Side-chain replacements in a nanobody against an ABC transporter permease

The target, an ABC transporter permease or one domain of it: MPRTLADIKRALDSNLGKRLMLKANGGRRKTIERSGVLAETYPSVFVIELDQEENAFERVSYSYADILTETVQITFYEDTSGSIALS

The starting nanobody binder, numbered sequentially along its chain: EVQLQASGGGLVQAGGSLRLSCAASRSISSLFYMGWYRQAPGKQRELVASILRSGRTMYPDSVKGRFAISRDNAENTVYLQMNSLKPEDTAVYYCNTYLSRDEDFWGQGTQVTVSS

Structure prediction before any mutation:
Amino acid sequence: MPRTLADIKRALDSNLGKRLMLKANGGRRKTIERSGVLAETYPSVFVIELDQEENAFERVSYSYADILTETVQITFYEDTSGSIALS
Amino acid sequence: EVQLQASGGGLVQAGGSLRLSCAASRSISSLFYMGWYRQAPGKQRELVASILRSGRTMYPDSVKGRFAISRDNAENTVYLQMNSLKPEDTAVYYCNTYLSRDEDFWGQGTQVTVSS
């Protein structure tokens, strides 16, 4: 069965605070790969706090539709549901 | 390299409290992430609290409102305050950090046992 936006939000809500790898389009069609932590989930968007060099903080947000369309891809490092994050 | 030393576990009656400590061998103010995990026999390790360098704290629903993670940069230590403990909280508790996607560091576990 295809995933819905509600299913995606439920999955992210269950992984709040976990380490993740983010793959996303970075302006001008570049793909970016960043690590971070799922910091917040809201009704329509979620927020990742990106792992940066010492004393730097970067936060990015995406919609759940961005996951559904695979515009952004999230892989959790130590997901208790059996996923293994590539480290 | 980061060495982590977890302590503070013990035996406590249901409804009781414990405070776990995780001392780090380097300044915790430079660490992006500190997490507490637990593992009960026959179960997978699960996250119970995390704290980011920004100060943001995060908890799964199973412990939200009962557990609180905090850090003390002067003592180079991260704490887990556990209140209203239940028998299902019985587990070995581990603290964790990382420096890069390939450099995970784990403390030795500390046993928490909650009797009814």

All structures and outcomes here are computed predictions, and none has been confirmed by experiment.

Q: Binder F32, in CDR1, rests against target G36, V37, E49, L50 and D51. What happens when F32Y adds a hydroxyl to its ring?

A: The variant is far inferior to the starting design by the score. It cannot be placed reliably on the target, so its contacts are unknown. Perhaps the site has no room for the hydroxyl.

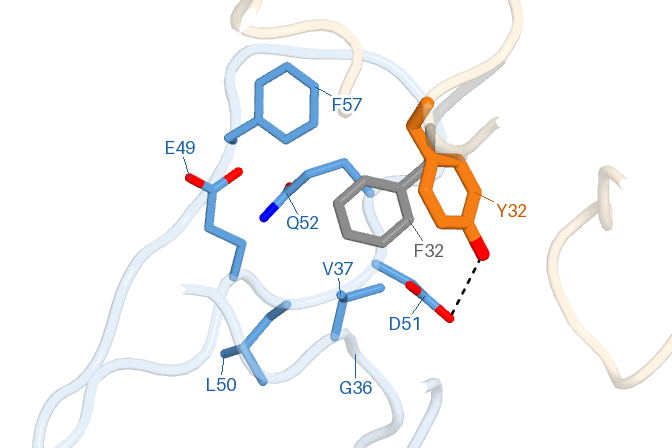
F32Y near target V37, E49 and D51, with the old side chain gray, the new one orange and target residues blue. In every panel, a dashed line is a polar contact in that particular model; the text counts only contacts that most of the models share.

Q: In CDR2, binder S50 hydrogen-bonds to the backbone of target G17. How does S50H fare?

A: By the score it is far inferior, again without a dependable pose. A histidine ring may be too bulky so close to the target's main chain.

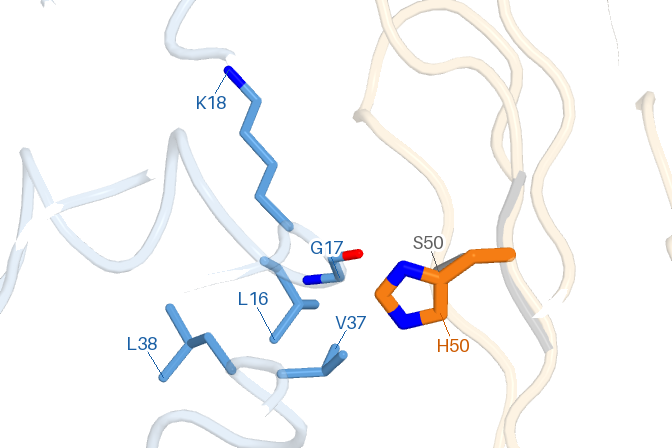
S50H laid onto the earlier design's pose, beside target L16, G17 and K18.

Q: Binder Y98, in CDR3, lies against target R19. What does Y98R do?

A: It proves far inferior by the score. Its placement is uncertain, but repulsion between the two arginines is a plausible cause.

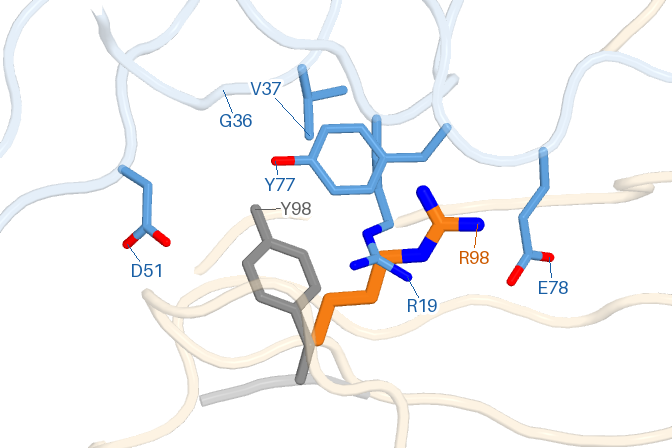
Y98R overlaid on the earlier design's pose, near target R19, V37 and D51.

Q: Binder R56, in CDR2, touches target A39, forms a salt bridge with target E40 and sits near the like charge of target R59. What follows from R56T?

A: The score is about level. T56 hydrogen-bonds to target E49, while binder R101 leaves target M21. The new bond and the relief of repulsion may offset the lost salt bridge. The starting design stays.

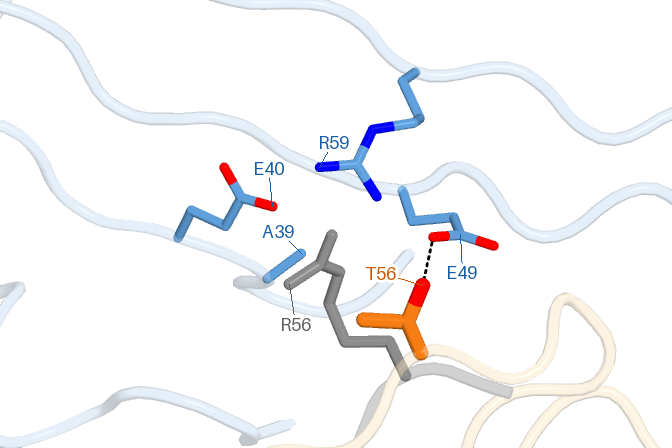
R56T with target A39, E40, E49 and R59.

Q: Also in CDR2, binder R53 hydrogen-bonds to the backbone of target E53. Where does R53S land?

A: It is inferior by the score, and no trustworthy pose emerges. Serine is probably too short to reach that backbone.

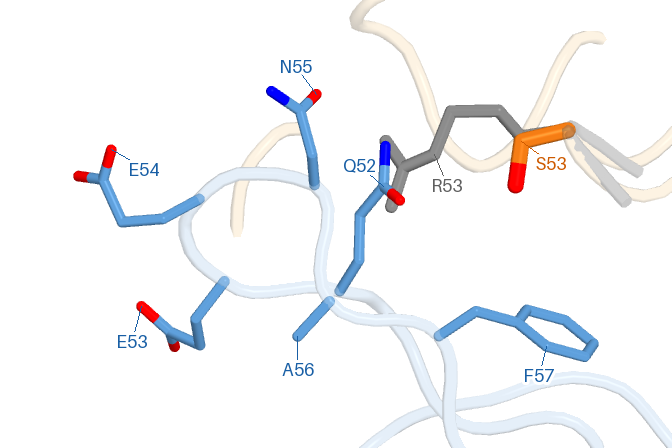
R53S beside the target stretch from Q52 to F57.

Q: Binder Y33, in CDR1, contacts target V37. What comes of enlarging the ring with Y33W?

A: This variant is superior by the score and becomes the best design so far. W33 keeps target V37, adds packing against R19 and hydrogen-bonds to the G17 backbone. The indole likely suits this spot by combining a broad face with an NH donor.

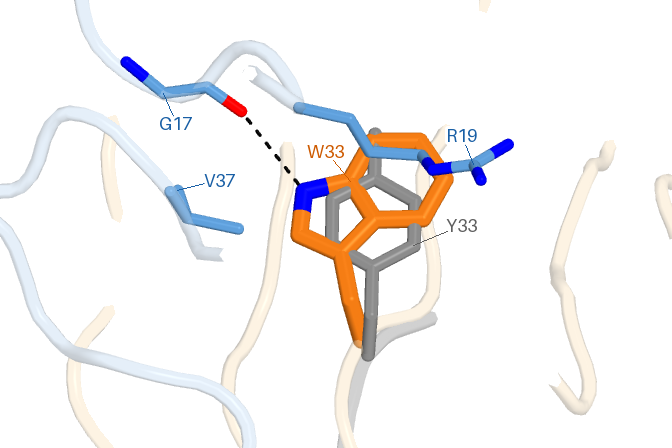
Y33W with target G17, R19 and V37.

Q: In that design, binder M58 of CDR2 lies against target G17, V37 and A39. How does M58Y compare?

A: It is superior by the score and is carried forward with Y33W. Y58 covers target L16, G17 and A39 and hydrogen-bonds to the A39 backbone, which probably helps anchor the ring. Elsewhere, binder N96 gains a hydrogen bond to target R19, as does binder D104 to target Y77. Binder L52 and S54 lose target E49, and binder R56 loses target A39.

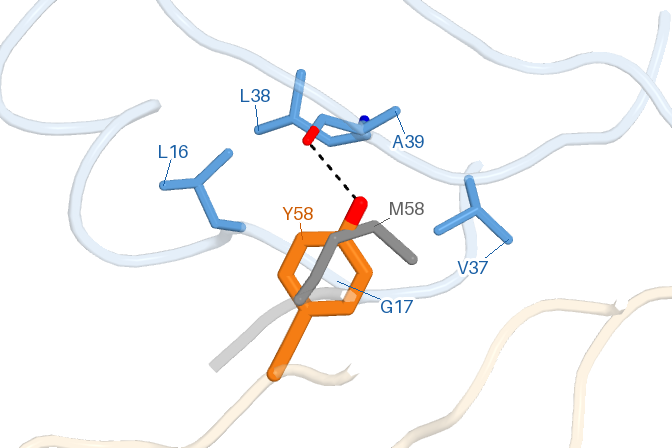
M58Y with target L16, G17, V37 and A39.

Q: Binder Y98 now touches target D51 as well as R19. What if Y98F removes its hydroxyl?

A: The result is superior by the score, and Y98F joins the best design so far. F98 nestles against target R19, S35, G36, V37 and D51, suggesting that a plain ring settles more closely onto the strand. The backbone of binder S30 also bonds to target Q52, and binder L52 reaches target A39 and E49. Binder R56 and D104 lose their packing against target E40 and Y77, respectively.

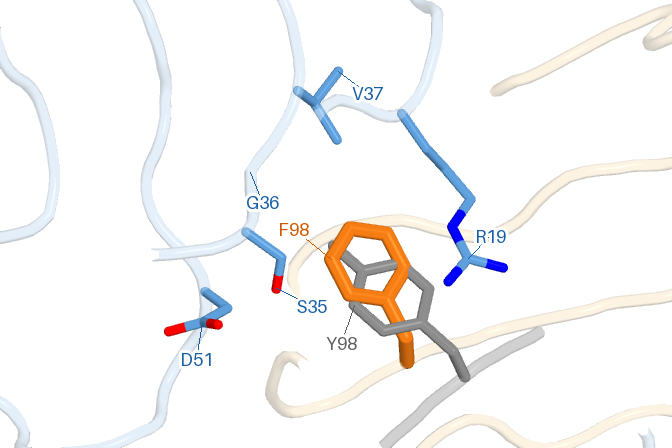
Y98F among target R19, S35, G36, V37 and D51.

Q: Binder F32 now meets target V37, E49, L50, D51 and Q52. What is the effect of F32I?

A: The score hardly moves, and F32 is retained. I32 trades those contacts for target F57, while binder L52 and R101 lose some packing. Given the tyrosine result, this position seems to accept a smaller hydrophobic group more readily than a longer, polar-tipped one.

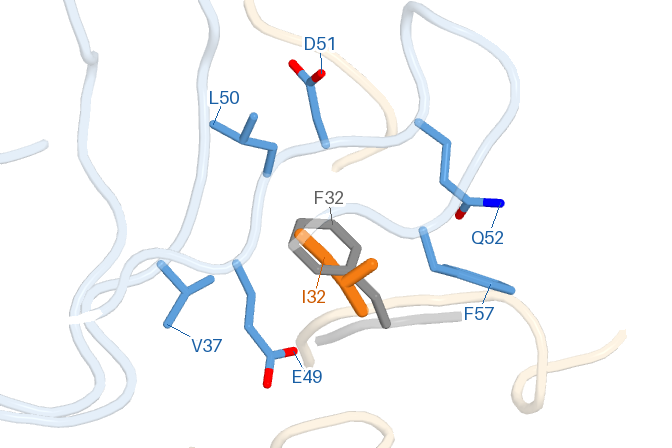
F32I near target V37, E49, D51 and F57.

Q: Binder L31, in CDR1, only grazes target Q52. What does L31F bring?

A: It is comparable by the score and is not adopted. The binder F32 backbone gains a bond to target Q52, and binder Y94 meets target L86. F31 itself remains at the fringe, which may be why its size matters little.

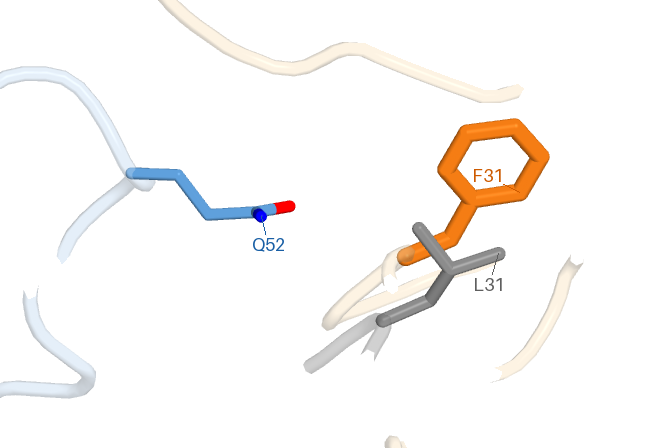
L31F beside target Q52.

Q: Binder N96, in CDR3, hydrogen-bonds to target R19. How does N96G turn out?

A: By the score, far inferior. Glycine makes no lasting contact, binder S30 loses its bond to target Q52, and binder L52 parts from target A39 and E49. The asparagine may help hold the wider interface in register.

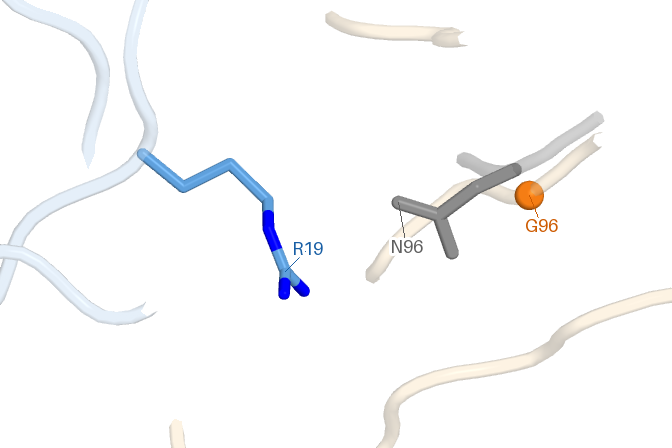
N96G beside target R19.

Q: Binder S100, in CDR3, sits against target E53. What happens with S100A?

A: The variant is far inferior by the score. A100 contacts target D51 and bonds to it through its own backbone, but binder S30 and L99 lose their bonds to target Q52, and binder R101 leaves target M21. The serine hydroxyl may support the loop shape these contacts need.

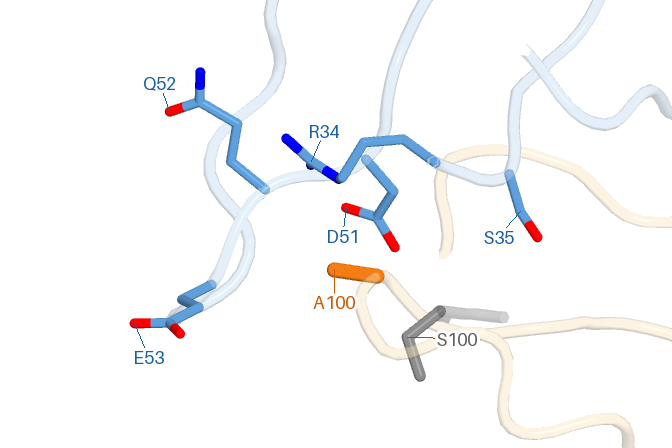
S100A with target D51, Q52 and E53.

Q: Back at binder N96, the hydrogen-bond partner of target R19, what does N96V do?

A: It is far inferior by the score. Valine finds no stable partner and the binder shifts. Binder S54 and R56 pick up target F57 and E40, while binder S30, L52 and F98 lose target Q52, A39 and S35, respectively. With both glycine and valine falling short, the polar amide is probably what counts.

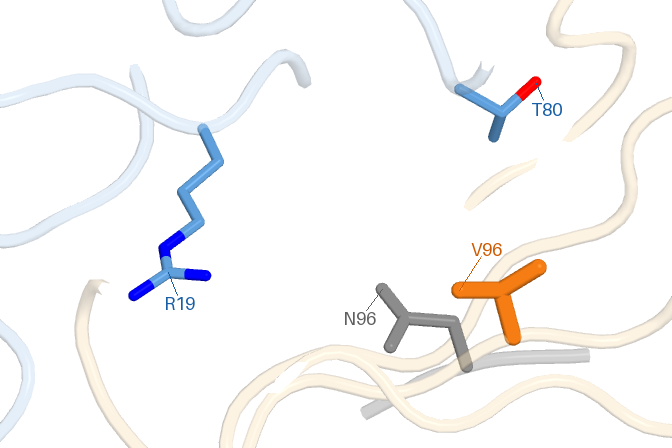
N96V near target R19 and T80.

Q: Binder S50 still bonds to the target G17 backbone. How does S50T compare?

A: Threonine is inferior by the score. It merely brushes G17, and binder L52 loses target E49, although binder L47 gains target E78. As with histidine, extra bulk seems to spoil the hydrogen bond's geometry.

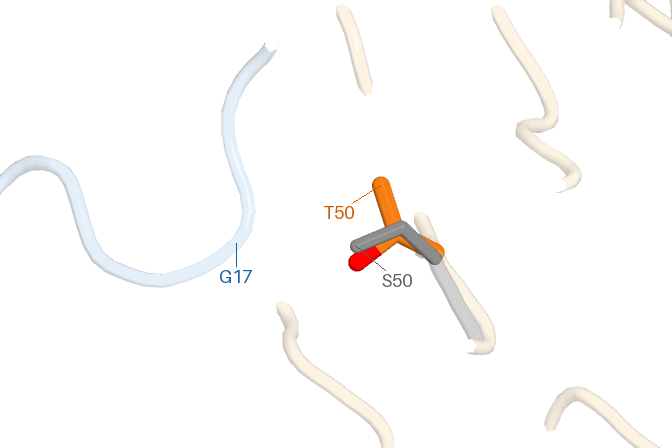
S50T beside target G17.

Q: Binder F105, in CDR3, has no consistent contact with the target. What follows from F105R?

A: This one is far inferior by the score. R105 has no regular partner either, yet the pose moves, and binder S30, L52 and N96 lose their links to target Q52, A39 and R19, respectively. Direct contacts do not explain this, though the phenylalanine might brace CDR3 from within.

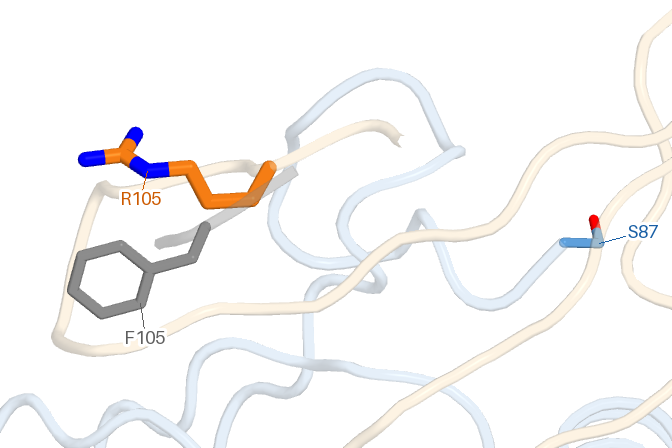
F105R near target S87.

Q: Binder D104, in CDR3, forms a salt bridge with target R19. Where does D104A land?

A: It is inferior by the score. Alanine only skims target R19 and I84. Binder R101 also loses its bond to the target E33 backbone, and binder W106 leaves target Y77. The missing charge pair is the likeliest cause.

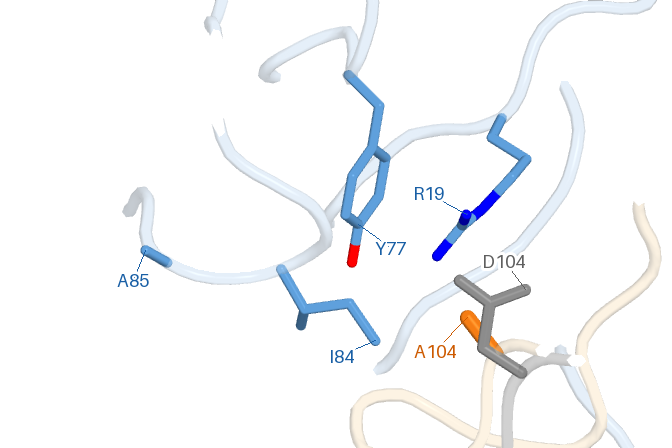
D104A with target R19, Y77 and I84.

Q: Binder L99, in CDR3, shares a backbone-to-backbone hydrogen bond with target Q52. What comes of L99K?

A: By the score, the lysine variant is inferior. That bond disappears and K99 scarcely reaches target D51. Binder S100 and D102 gain bonds to target D51 and S35, but binder S30 and L52 lose contacts. A side chain can evidently influence a main-chain bond, perhaps by reshaping the loop.

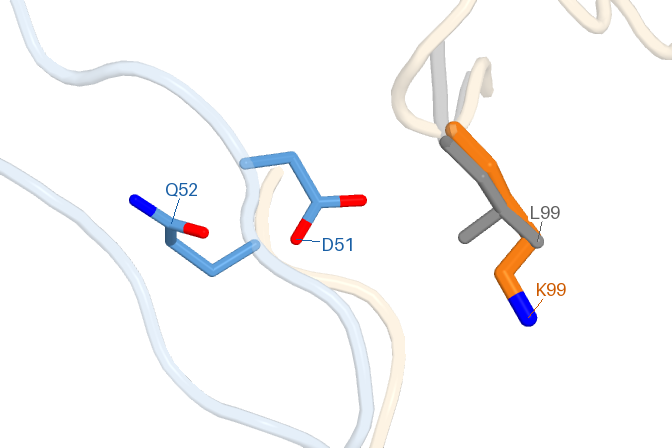
L99K beside target D51 and Q52.

Q: Binder R56 now makes only glancing contact with target A39 and E40. How does R56Y fare?

A: It comes out far inferior by the score. Y56 hardly meets target E40, while binder S30 loses its bond to target Q52 and binder R101 its bonds to target E33 and D51. Local contacts offer no clear explanation. Since threonine is tolerated in the starting design, ring bulk is a likelier cause than lost charge.

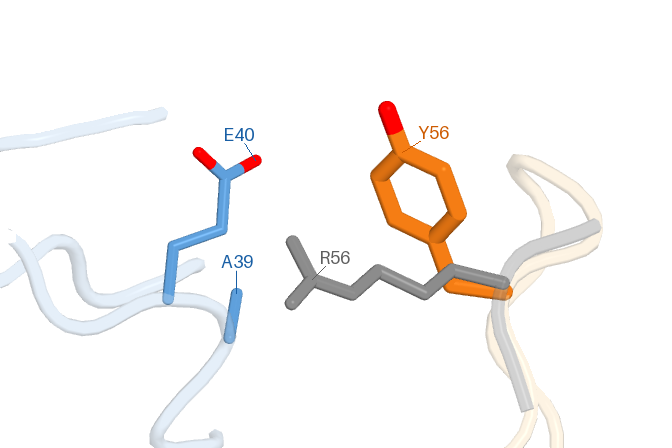
R56Y with target A39 and E40.

Q: Binder S30, in CDR1, bonds through its backbone to target Q52. What does S30L do?

A: The score is essentially unchanged, and S30 stays. L30 keeps the bond, presumably because it does not involve the side chain. Added contacts from the binder F32 backbone to target Q52 and from binder Y94 to target L86 bring no clear advantage.

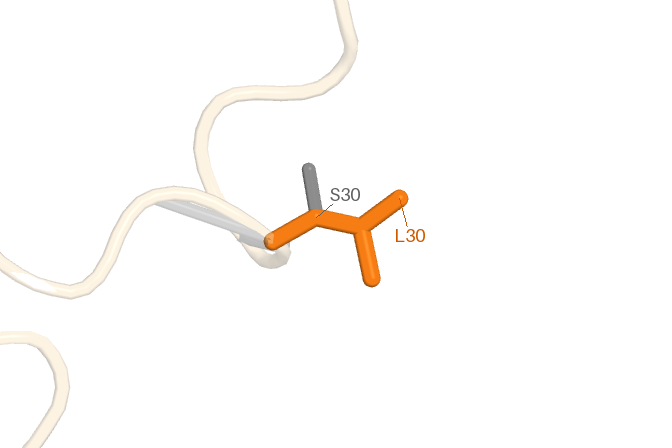
S30L, with no target residue near enough to be drawn.

The best design overall is Y33W+M58Y+Y98F, far superior to the start by the score, with an interface predicted at moderate confidence. Its sequence is: EVQLQASGGGLVQAGGSLRLSCAASRSISSLFWMGWYRQAPGKQRELVASILRSGRTYYPDSVKGRFAISRDNAENTVYLQMNSLKPEDTAVYYCNTFLSRDEDFWGQGTQVTVSS

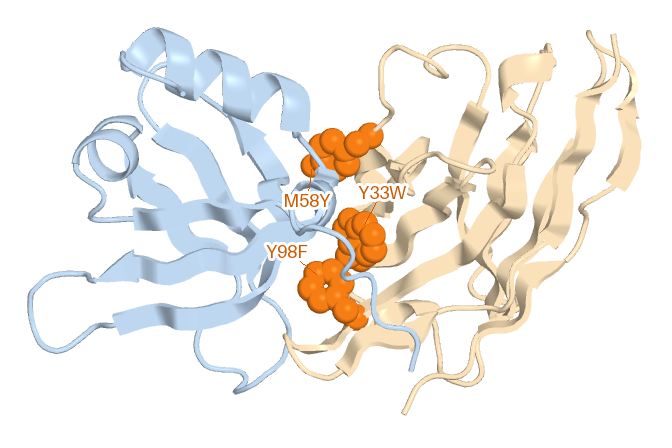
The whole final complex, with the target pale blue, the binder pale orange and the side chains of Y33W+M58Y+Y98F as orange spheres.

Against this target, the predictions favor well-fitted aromatic rings over the strand surface around G17, R19, V37 and A39. On the binder, that means tryptophan at 33 and tyrosine at 58, each combining packing with a hydrogen bond to the target backbone, and phenylalanine at 98. They also favor an amide at binder 96 and an acid at 104 as partners for target R19, and a small serine at binder 50 beside target G17. Binder L99, S100 and R101 carry contacts with the target's D51 to E53 loop, and the leucine and serine are preferred to the alternatives tried.

Binder positions 30 and 31 tolerate the larger hydrophobic residues tried, and 32 accepts phenylalanine or isoleucine. The predictions argue against added bulk at binder 50, tyrosine at 32 or 56, serine at 53, and positive charge at 98, 99 or 105. They also counsel care with residues that have little or no target contact, since replacing these can still upset the modelled interface.